Case study: a two-helix minibinder on a bacterial cytosolic protein

The target is a cytosolic protein from Bacillaceae, and the chain shown may be only one domain of it. Its sequence is: MKTFLSKDQETSENHYDEALKSHYYKITAKKAIEAVENVFSRQPGVSITSVSEERGEICIVFEKPKKALMTVTIVSVRPYETAIDFNVSADTKLASDFGFSRKLIIEAYEKLNKALPFIGTGLHSK

The binder is a minibinder of 63 residues, built mainly from two helices joined by a short loop. The starting design is: SDVETMLNLQQQALSSAIAKYERSQARFRAAGGKNPRLAIRVDRAKKTVEFLQDMIADFIRRN

A model of the two together, with the target as the first chain:
Amino acid sequence: MKTFLSKDQETSENHYDEALKSHYYKITAKKAIEAVENVFSRQPGVSITSVSEERGEICIVFEKPKKALMTVTIVSVRPYETAIDFNVSADTKLASDFGFSRKLIIEAYEKLNKALPFIGTGLHSK
Amino acid sequence: SDVETMLNLQQQALSSAIAKYERSQARFRAAGGKNPRLAIRVDRAKKTVEFLQDMIADFIRRN
Repeated sequence: MKTFLSKDQETSENHYDEALKSHYYKITAKKAIEAVENVFSRQPGVSITSVSEERGEICIVFEKPKKALMTVTIVSVRPYETAIDFNVSADTKLASDFGFSRKLIIEAYEKLNKALPFIGTGLHSK
Repeated sequence: SDVETMLNLQQQALSSAIAKYERSQARFRAAGGKNPRLAIRVDRAKKTVEFLQDMIADFIRRN
């Protein structure tokens, strides 16, 4: 059982924490990829290291305060109904990073919600 | 080293993606194996595994 303090965090349709349920936006998959690239390309200490438009996957590396790897998955369920999901792992020998990985996801969604037409969380959990 | 750290993080991400793929397959089967939204999730989880496998292979080749 992972807690909100775990060094490994992911989003999902049925996550117990509403903030970590998959967020949906009224955009195409292509626009979602562009928005993610725009959000992270402007942050110091953050590098977009791989982008696969075909697979809807983006890999992002954070350097500080500790190294972390974020995988972003774009899931289009309809032409204008697209989920953005995250998985984050932080570089620590401990099982906990005291909320760092979770904070990275929450901050990413806050920026995306400001930039994109947010329509809900966990819309297809059933 | 930085290379070892990055490889460890990539391998952790791959392990997580494989587990998610296995959970999505189990959910799809438990729902009767015909739910198209769950089928989309299985396919997407498989693509994440493939993406990470390719990324790790490229990383090892370069380093």

Nothing here has been tested at the bench: structures and outcomes alike are computed, each effect being judged by how well a structure prediction model rates the interface. Whether any of these designs really binds is unknown.

In the starting model, both helices lie against a surface made largely of target strands. On the first helix, the binder's Leu9 sits among the target's Lys67, Ala68, Leu69, Ser89, Ala90 and Asp91, with Met6 beside it on Val61 and Lys67, and Thr5 on Asp91. Further along, Lys20 hydrogen-bonds to the backbone of Thr11 and Arg23 forms a salt bridge with Glu10. On the second helix, Arg41 pairs with the target's Glu13 and Asp85 and also reaches Tyr24 and Val75. Arg44 hydrogen-bonds to the backbone of Arg55 and Ile74, Thr48 meets Glu57, and Phe51 lies over Ser50, Ser52, Glu57, Ile58 and Cys59. Asp54 pairs with Arg55, and Met55 touches Cys59. Arg37 reaches His124, near the target's C-terminus.

Each variant below is made on the current lead, the best design up to that point, and replaces it only if it is predicted to be better.

The first variant is Met55Asn, near the end of the second helix. Its predicted effect on binding the target is neutral, so the starting design remains the current lead. Met55 rests against the target's Cys59; Asn55 gives up that contact and hydrogen-bonds to Ser50 instead. A greasy contact is exchanged for a polar one, and the two probably offset each other at this edge of the interface.

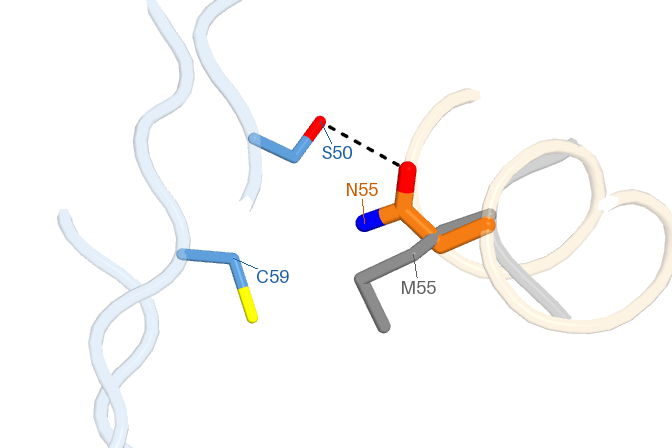
Met55Asn, with the old side chain in gray, the new one in orange and the target's Ser50 and Cys59 in blue. Each close-up shows one of several predicted models, with close polar atoms joined by dashes; some don't hold up in repeat predictions, and the text doesn't count them.

The next variant, Leu9Phe, changes the residue at the center of the first helix's contact. In terms of binding the target, it presumably makes the binder far inferior to the current lead, which stands. Phe9 still touches Lys67, Ala68, Leu69, Ala90 and Asp91, losing only Ser89, but contacts nearby disappear: Thr5 with Asp91, Met6 with Lys67, and Lys20 with the backbone of Thr11. The larger ring may be too bulky to let the helix settle as before, although its own contacts alone would not foretell so large a drop.

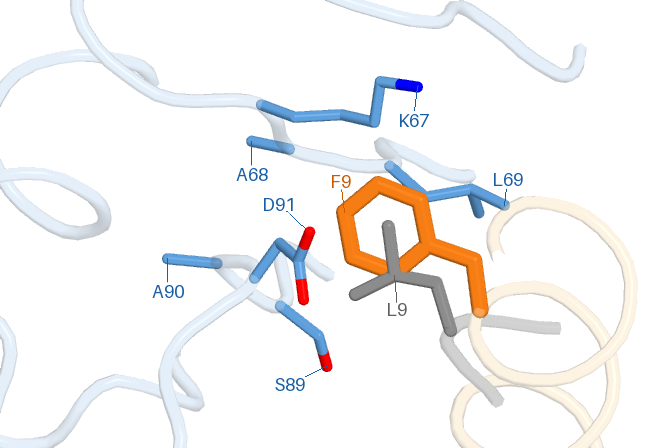
Leu9Phe beside the target's Lys67, Ala68, Leu69, Ser89, Ala90 and Asp91.

Gln53Glu lies on the second helix. Predicted binding stays put with this change, and the current lead is kept. Neither Gln53 nor Glu53 has a steady contact with the target. Elsewhere in the model, the binder's Gln12 now touches Ser89 and its Glu50 pairs with Arg55, but these shifts bring no predicted gain. A side chain that does not meet the target has little direct means of changing the interface.

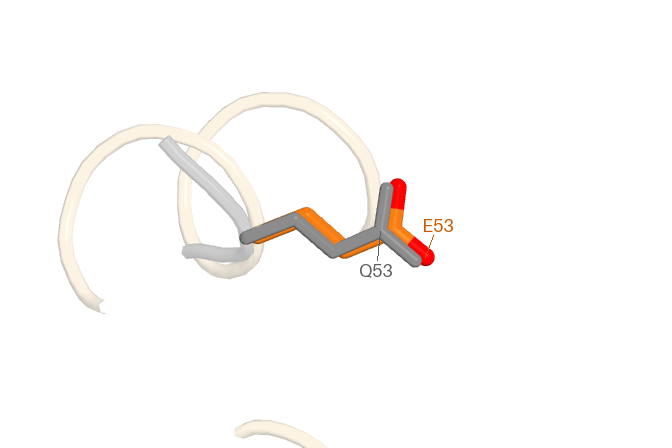
Gln53Glu on the binder's second helix, with no target residue close enough to be drawn.

Leu9Tyr returns to the first helix. The change is predicted to be strongly unfavorable for binding the target, and the current lead is unchanged. Leu9 has its six target neighbors, whereas the variant gives no placement of Tyr9 reliable enough to interpret, so its new contacts cannot be described. Tyrosine is both larger than leucine and more polar, and either property could plausibly disturb a site that leucine fills.

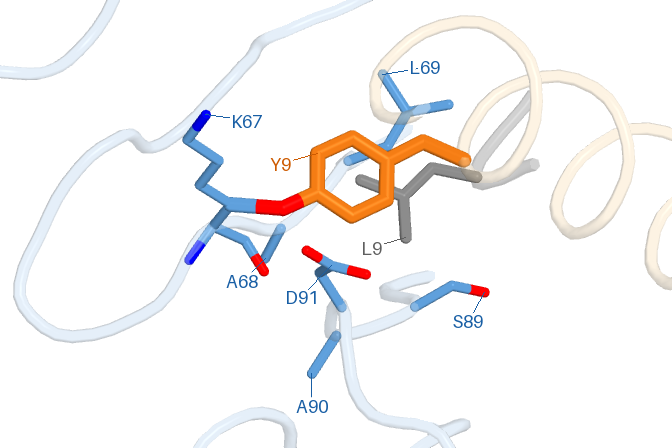
Leu9Tyr, with the target's Lys67, Ala68, Leu69, Ser89, Ala90 and Asp91.

Met6Trp is one helical turn before Leu9. This variant presumably binds the target on a par with the current lead, which is retained. Trp6 touches the same two residues as Met6, the target's Val61 and Lys67. The model also shows new salt bridges from the binder's Asp2 to Lys67 and from Glu50 to Arg55, without a predicted benefit. Both side chains are large and mostly nonpolar, which may be all this spot asks for.

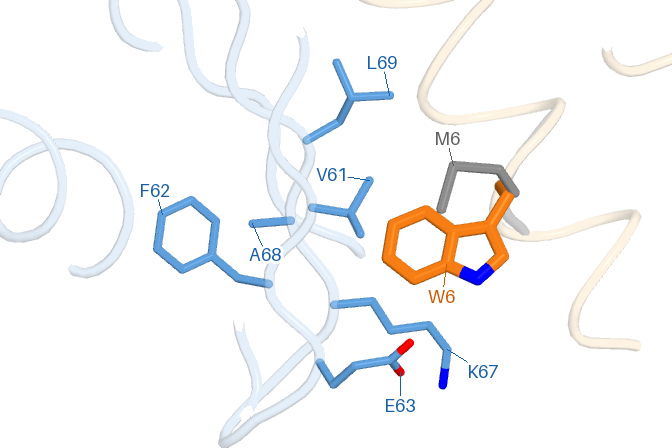
Met6Trp near the target's Val61, Phe62, Glu63, Lys67, Ala68 and Leu69.

Leu9Asn puts a small polar side chain at the same central position of the first helix. What happens to binding with this change is that it is predicted to go down sharply, so the current lead holds. Leucine's contacts with Lys67, Ala68, Leu69, Ser89, Ala90 and Asp91 have no dependable counterpart, because Asn9 is not placed with confidence. Asparagine is shorter and far more polar than leucine, so it likely cannot supply the nonpolar contact that Ala68, Leu69 and Ala90 receive.

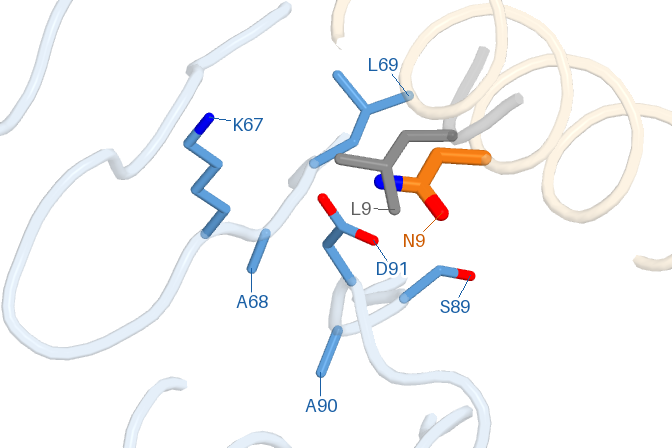
Leu9Asn, with the target's Lys67, Ala68, Leu69, Ser89, Ala90 and Asp91.

Arg37Gly is near the start of the second helix. For binding the target, the predicted effect is nil, and the current lead stays in place. In this model Arg37 contacts only the target's His124, including a hydrogen bond, and Gly37 has no steady contact at all. Losing the whole side chain costs nothing noticeable, which suggests that the His124 contact contributes little here.

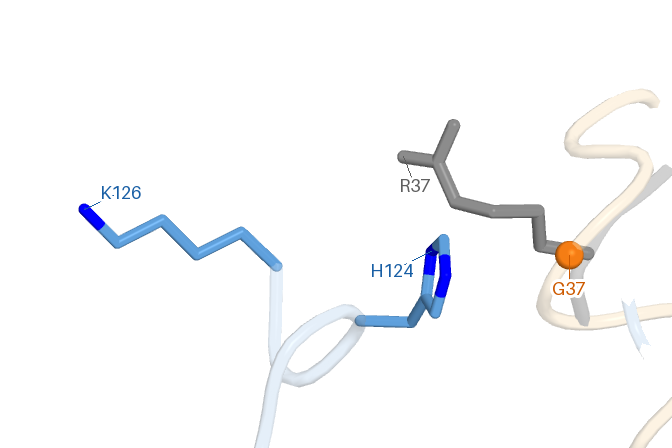
Arg37Gly near the target's His124 and Lys126.

Arg41Trp replaces a charged residue in the middle of the second helix. The variant is presumably superior to the current lead in binding the target, and it becomes the new lead. Arg41 had salt bridges with Glu13 and Asp85, a hydrogen bond to Tyr24 and contact with Val75. Trp41 gives up the salt bridges but still touches Glu13, Val75 and Asp85, adds Ala83, and keeps a hydrogen bond to Tyr24. Around it, the binder's Lys20 now pairs with Asp85, Arg27 hydrogen-bonds to Asn14, and Ile40 reaches Val77. A broad aromatic side chain probably suits this mixed patch, while Lys20 still answers the charge of Asp85.

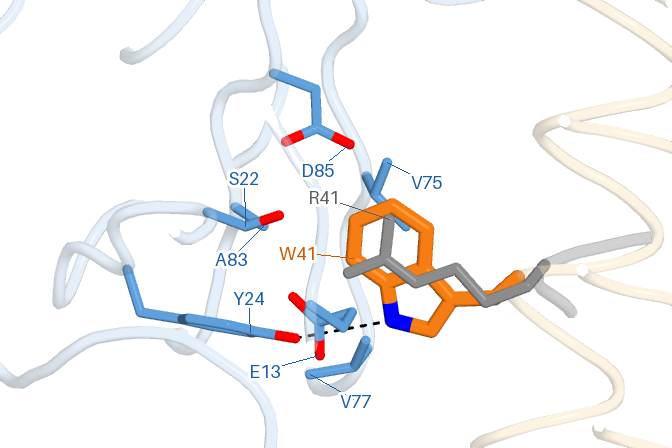
Arg41Trp among the target's Glu13, Ser22, Tyr24, Val75, Val77, Ala83 and Asp85.

Leu9His is tried with Trp41 in place. Predicted binding goes down, and by a large margin, so the Trp41 design remains the current lead. His9 keeps Leu69, Ser89, Ala90 and Asp91 and gains a hydrogen bond to Ser89, but loses Lys67 and Ala68. Thr5 also loses Asp91, Met6 loses Lys67, and Arg27 loses Asn14, while Asp2 pairs with Lys67 and Arg44 touches Glu57. The added hydrogen bond evidently does not make up for replacing a nonpolar side chain with a polar ring.

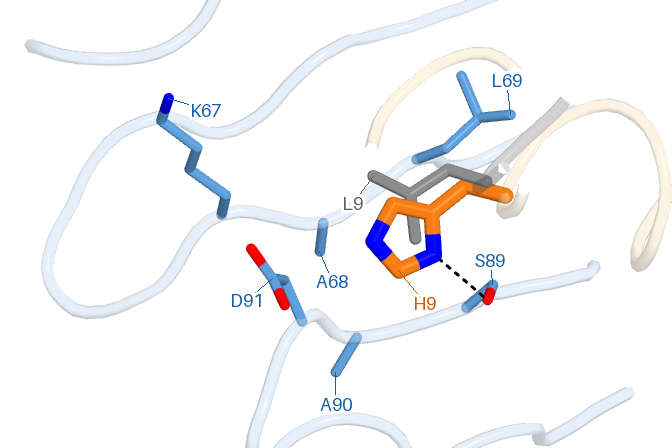
Leu9His, with the target's Lys67, Ala68, Leu69, Ser89, Ala90 and Asp91.

Arg27Asn is toward the end of the first helix. The change is predicted to have no real effect on binding the target, and the current lead is kept. Arg27's hydrogen bond to the target's Asn14 is lost, and the shorter Asn27 finds no steady partner. That contact therefore appears dispensable in the model.

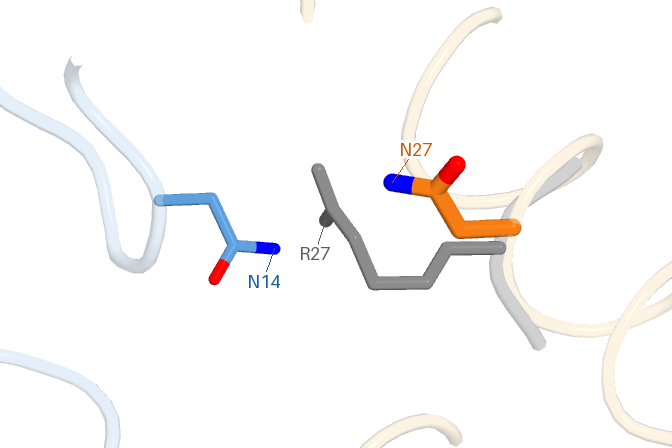
Arg27Asn near the target's Asn14.

Asp54Glu is a conservative change on the second helix. It presumably leaves the binder equal to the current lead in binding the target, and the lead does not change. Asp54 forms a salt bridge with Arg55, and so does Glu54. The negative charge is the same and only the side chain is longer, which fits the lack of any predicted difference.

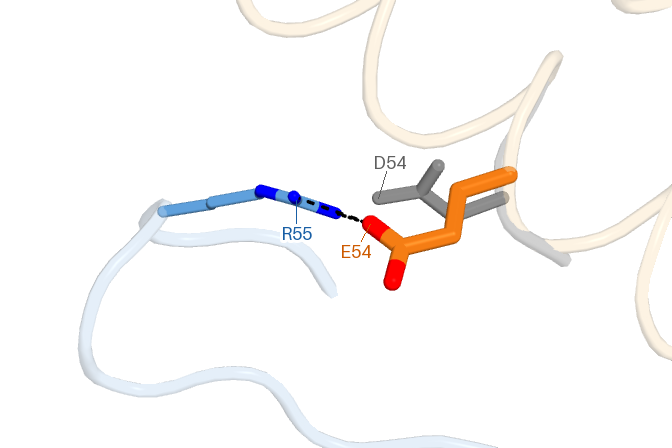
Asp54Glu facing the target's Arg55.

Gln12Glu adds a negative charge to the first helix. Predicted binding stays where it was, and so does the current lead. Gln12 has only slight contact with the target's Lys7, Asp8 and Ser89. Glu12 forms a salt bridge with Lys7 but also brings its charge close to that of Asp8. The attraction and the repulsion may roughly cancel.

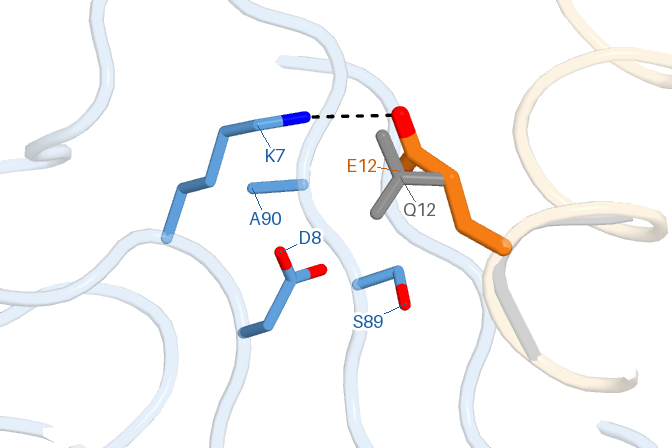
Gln12Glu near the target's Lys7, Asp8, Ser89 and Ala90.

Met6Leu tests a shorter nonpolar residue at position 6. Its predicted effect on binding the target is neutral, and the current lead is retained. Met6 lies against Val61 and Lys67, whereas Leu6 makes only light contact with Val61 and Leu69. Nearby, the binder's Asp2 pairs with Lys67 and Thr5 touches it too, which may compensate. Together with Met6Trp, this suggests a site that accepts nonpolar side chains of various sizes.

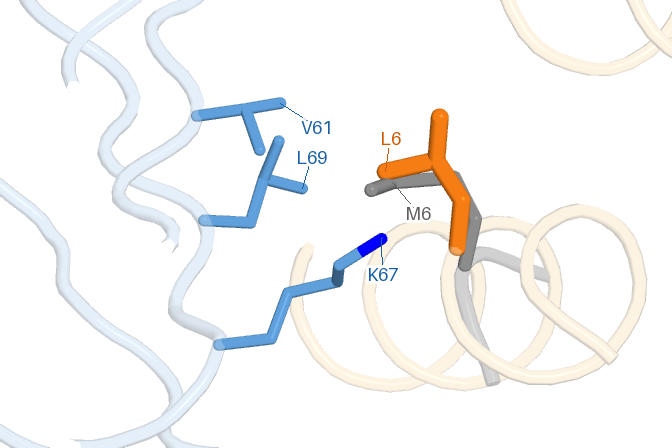
Met6Leu near the target's Val61, Lys67 and Leu69.

Asn35Ser is in the loop between the helices. In binding the target, the variant is presumably level with the current lead, which stays. Neither Asn35 nor Ser35 makes steady contact with the target. One small polar residue takes the place of another away from the interface, so little change would be expected.

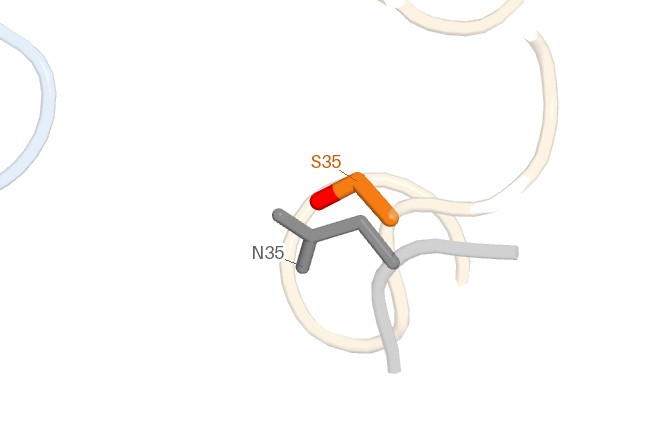
Asn35Ser in the binder's loop, with no target residue close enough to be drawn.

Arg44Gln removes a positive charge from the second helix, one turn after Trp41. Predicted binding goes up, and this variant becomes the current lead, now carrying both Trp41 and Gln44. In the previous lead, Arg44 hydrogen-bonds to the backbone of Arg55 and Ile74, pairs with Glu57 and touches Val75. Gln44 keeps the hydrogen bond to the backbone of Arg55, exchanges the salt bridge for a hydrogen bond to Glu57, and touches Thr73 as well as Val75. Lys47 also reaches Arg55, and Phe51 touches Ile58. One possible reason for the gain is that a neutral side chain keeps the polar contacts without adding positive charge beside Arg55.

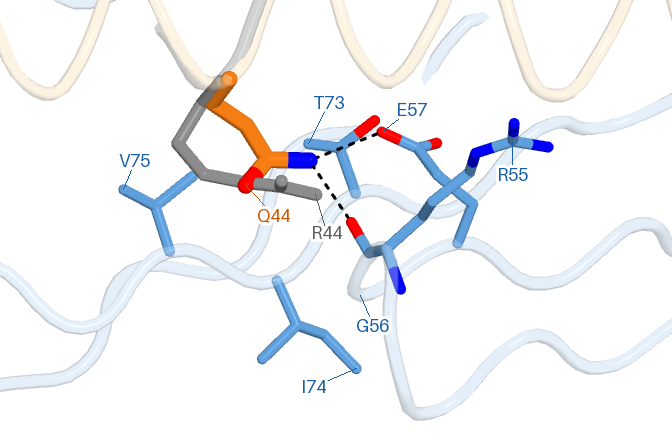
Arg44Gln among the target's Arg55, Gly56, Glu57, Thr73, Ile74 and Val75.

Arg27Phe revisits the end of the first helix. For binding the target, no effect is predicted, and the current lead stands. In this lead Arg27 touches Leu123 rather than Asn14; Phe27 leaves Leu123 and only grazes Asn14. As with Arg27Asn, losing the arginine's contact makes no appreciable difference, so this edge seems undemanding.

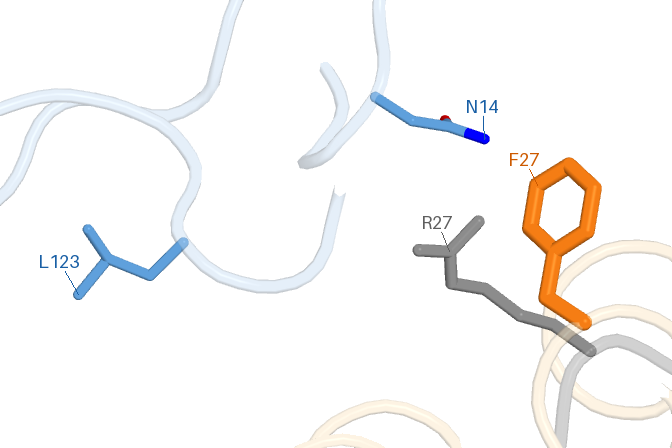
Arg27Phe near the target's Asn14 and Leu123.

Arg37Ile returns to the start of the second helix, where the surroundings have changed since the starting design. The variant is presumably far inferior to the current lead in binding the target, and the lead is kept. Arg37 now hydrogen-bonds to Tyr24, touches Val77 and pairs with Glu81, despite lying close to the like charge of Arg78. Ile37 has no steady target contact, and the whole binder is placed differently. Isoleucine cannot replace the charge that meets Glu81, which may contribute, but the altered placement makes any single cause uncertain.

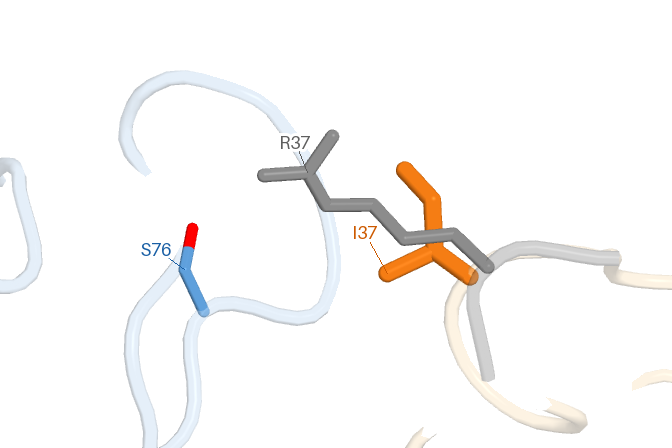
Arg37Ile, with the old binder laid onto the new pose and the target's Ser76 drawn.

Gln12Thr shortens a polar side chain on the first helix. Predicted binding is unchanged, and the current lead remains. Gln12 lightly touches Lys7, Asp8 and Ser89; Thr12 lightly touches Asp8 and Ser89. Such a small loss at a marginal contact would be expected to matter little.

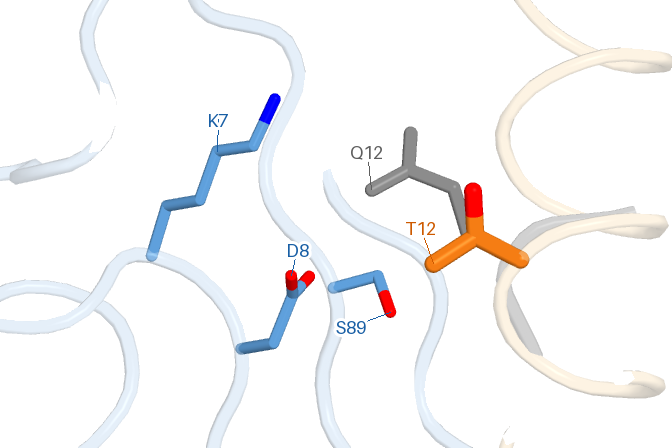
Gln12Thr near the target's Lys7, Asp8 and Ser89.

The overall best is the design carrying Arg41Trp + Arg44Gln, predicted to be far better than the starting design. Its sequence is: SDVETMLNLQQQALSSAIAKYERSQARFRAAGGKNPRLAIWVDQAKKTVEFLQDMIADFIRRN

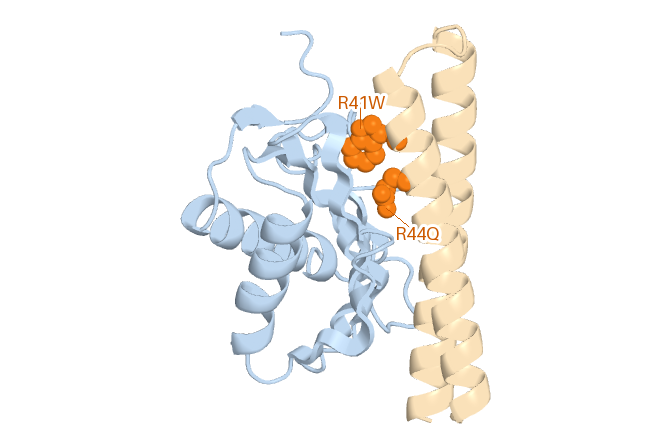
The whole final complex, with the target in pale blue, the binder in pale orange and the side chains that differ from the start as orange spheres.

What this target wants from a binder, as far as the predictions show, is first a leucine at position 9, against Lys67, Ala68, Leu69, Ser89, Ala90 and Asp91. Phenylalanine, tyrosine, asparagine and histidine are all predicted to be much worse there, so both added bulk and added polarity are best avoided. Position 6 is more forgiving: methionine, tryptophan and leucine are predicted to do equally well.

On the second helix, the predictions favor a broad aromatic residue at position 41, where tryptophan meets Glu13, Tyr24, Val75, Ala83 and Asp85, with Lys20 close by to pair with Asp85. At position 44 they favor a neutral, polar glutamine over arginine, beside Arg55, Glu57, Thr73 and Val75. Only one replacement was tried at each of these two positions, so other residues might serve as well. An acidic residue at 54, whether aspartate or glutamate, suits Arg55.

Position 37 depends on its surroundings. Glycine is tolerated in the starting design, but isoleucine is predicted to be very costly once arginine reaches Tyr24, Val77 and Glu81, so keeping arginine is the safer choice in the final design. Positions 12, 27, 35, 53 and 55 tolerate the changes tried and offer room for other needs. Thr5, Arg23, Thr48 and Phe51 also make contacts in the final model, but none was varied, so their importance remains untested even in prediction.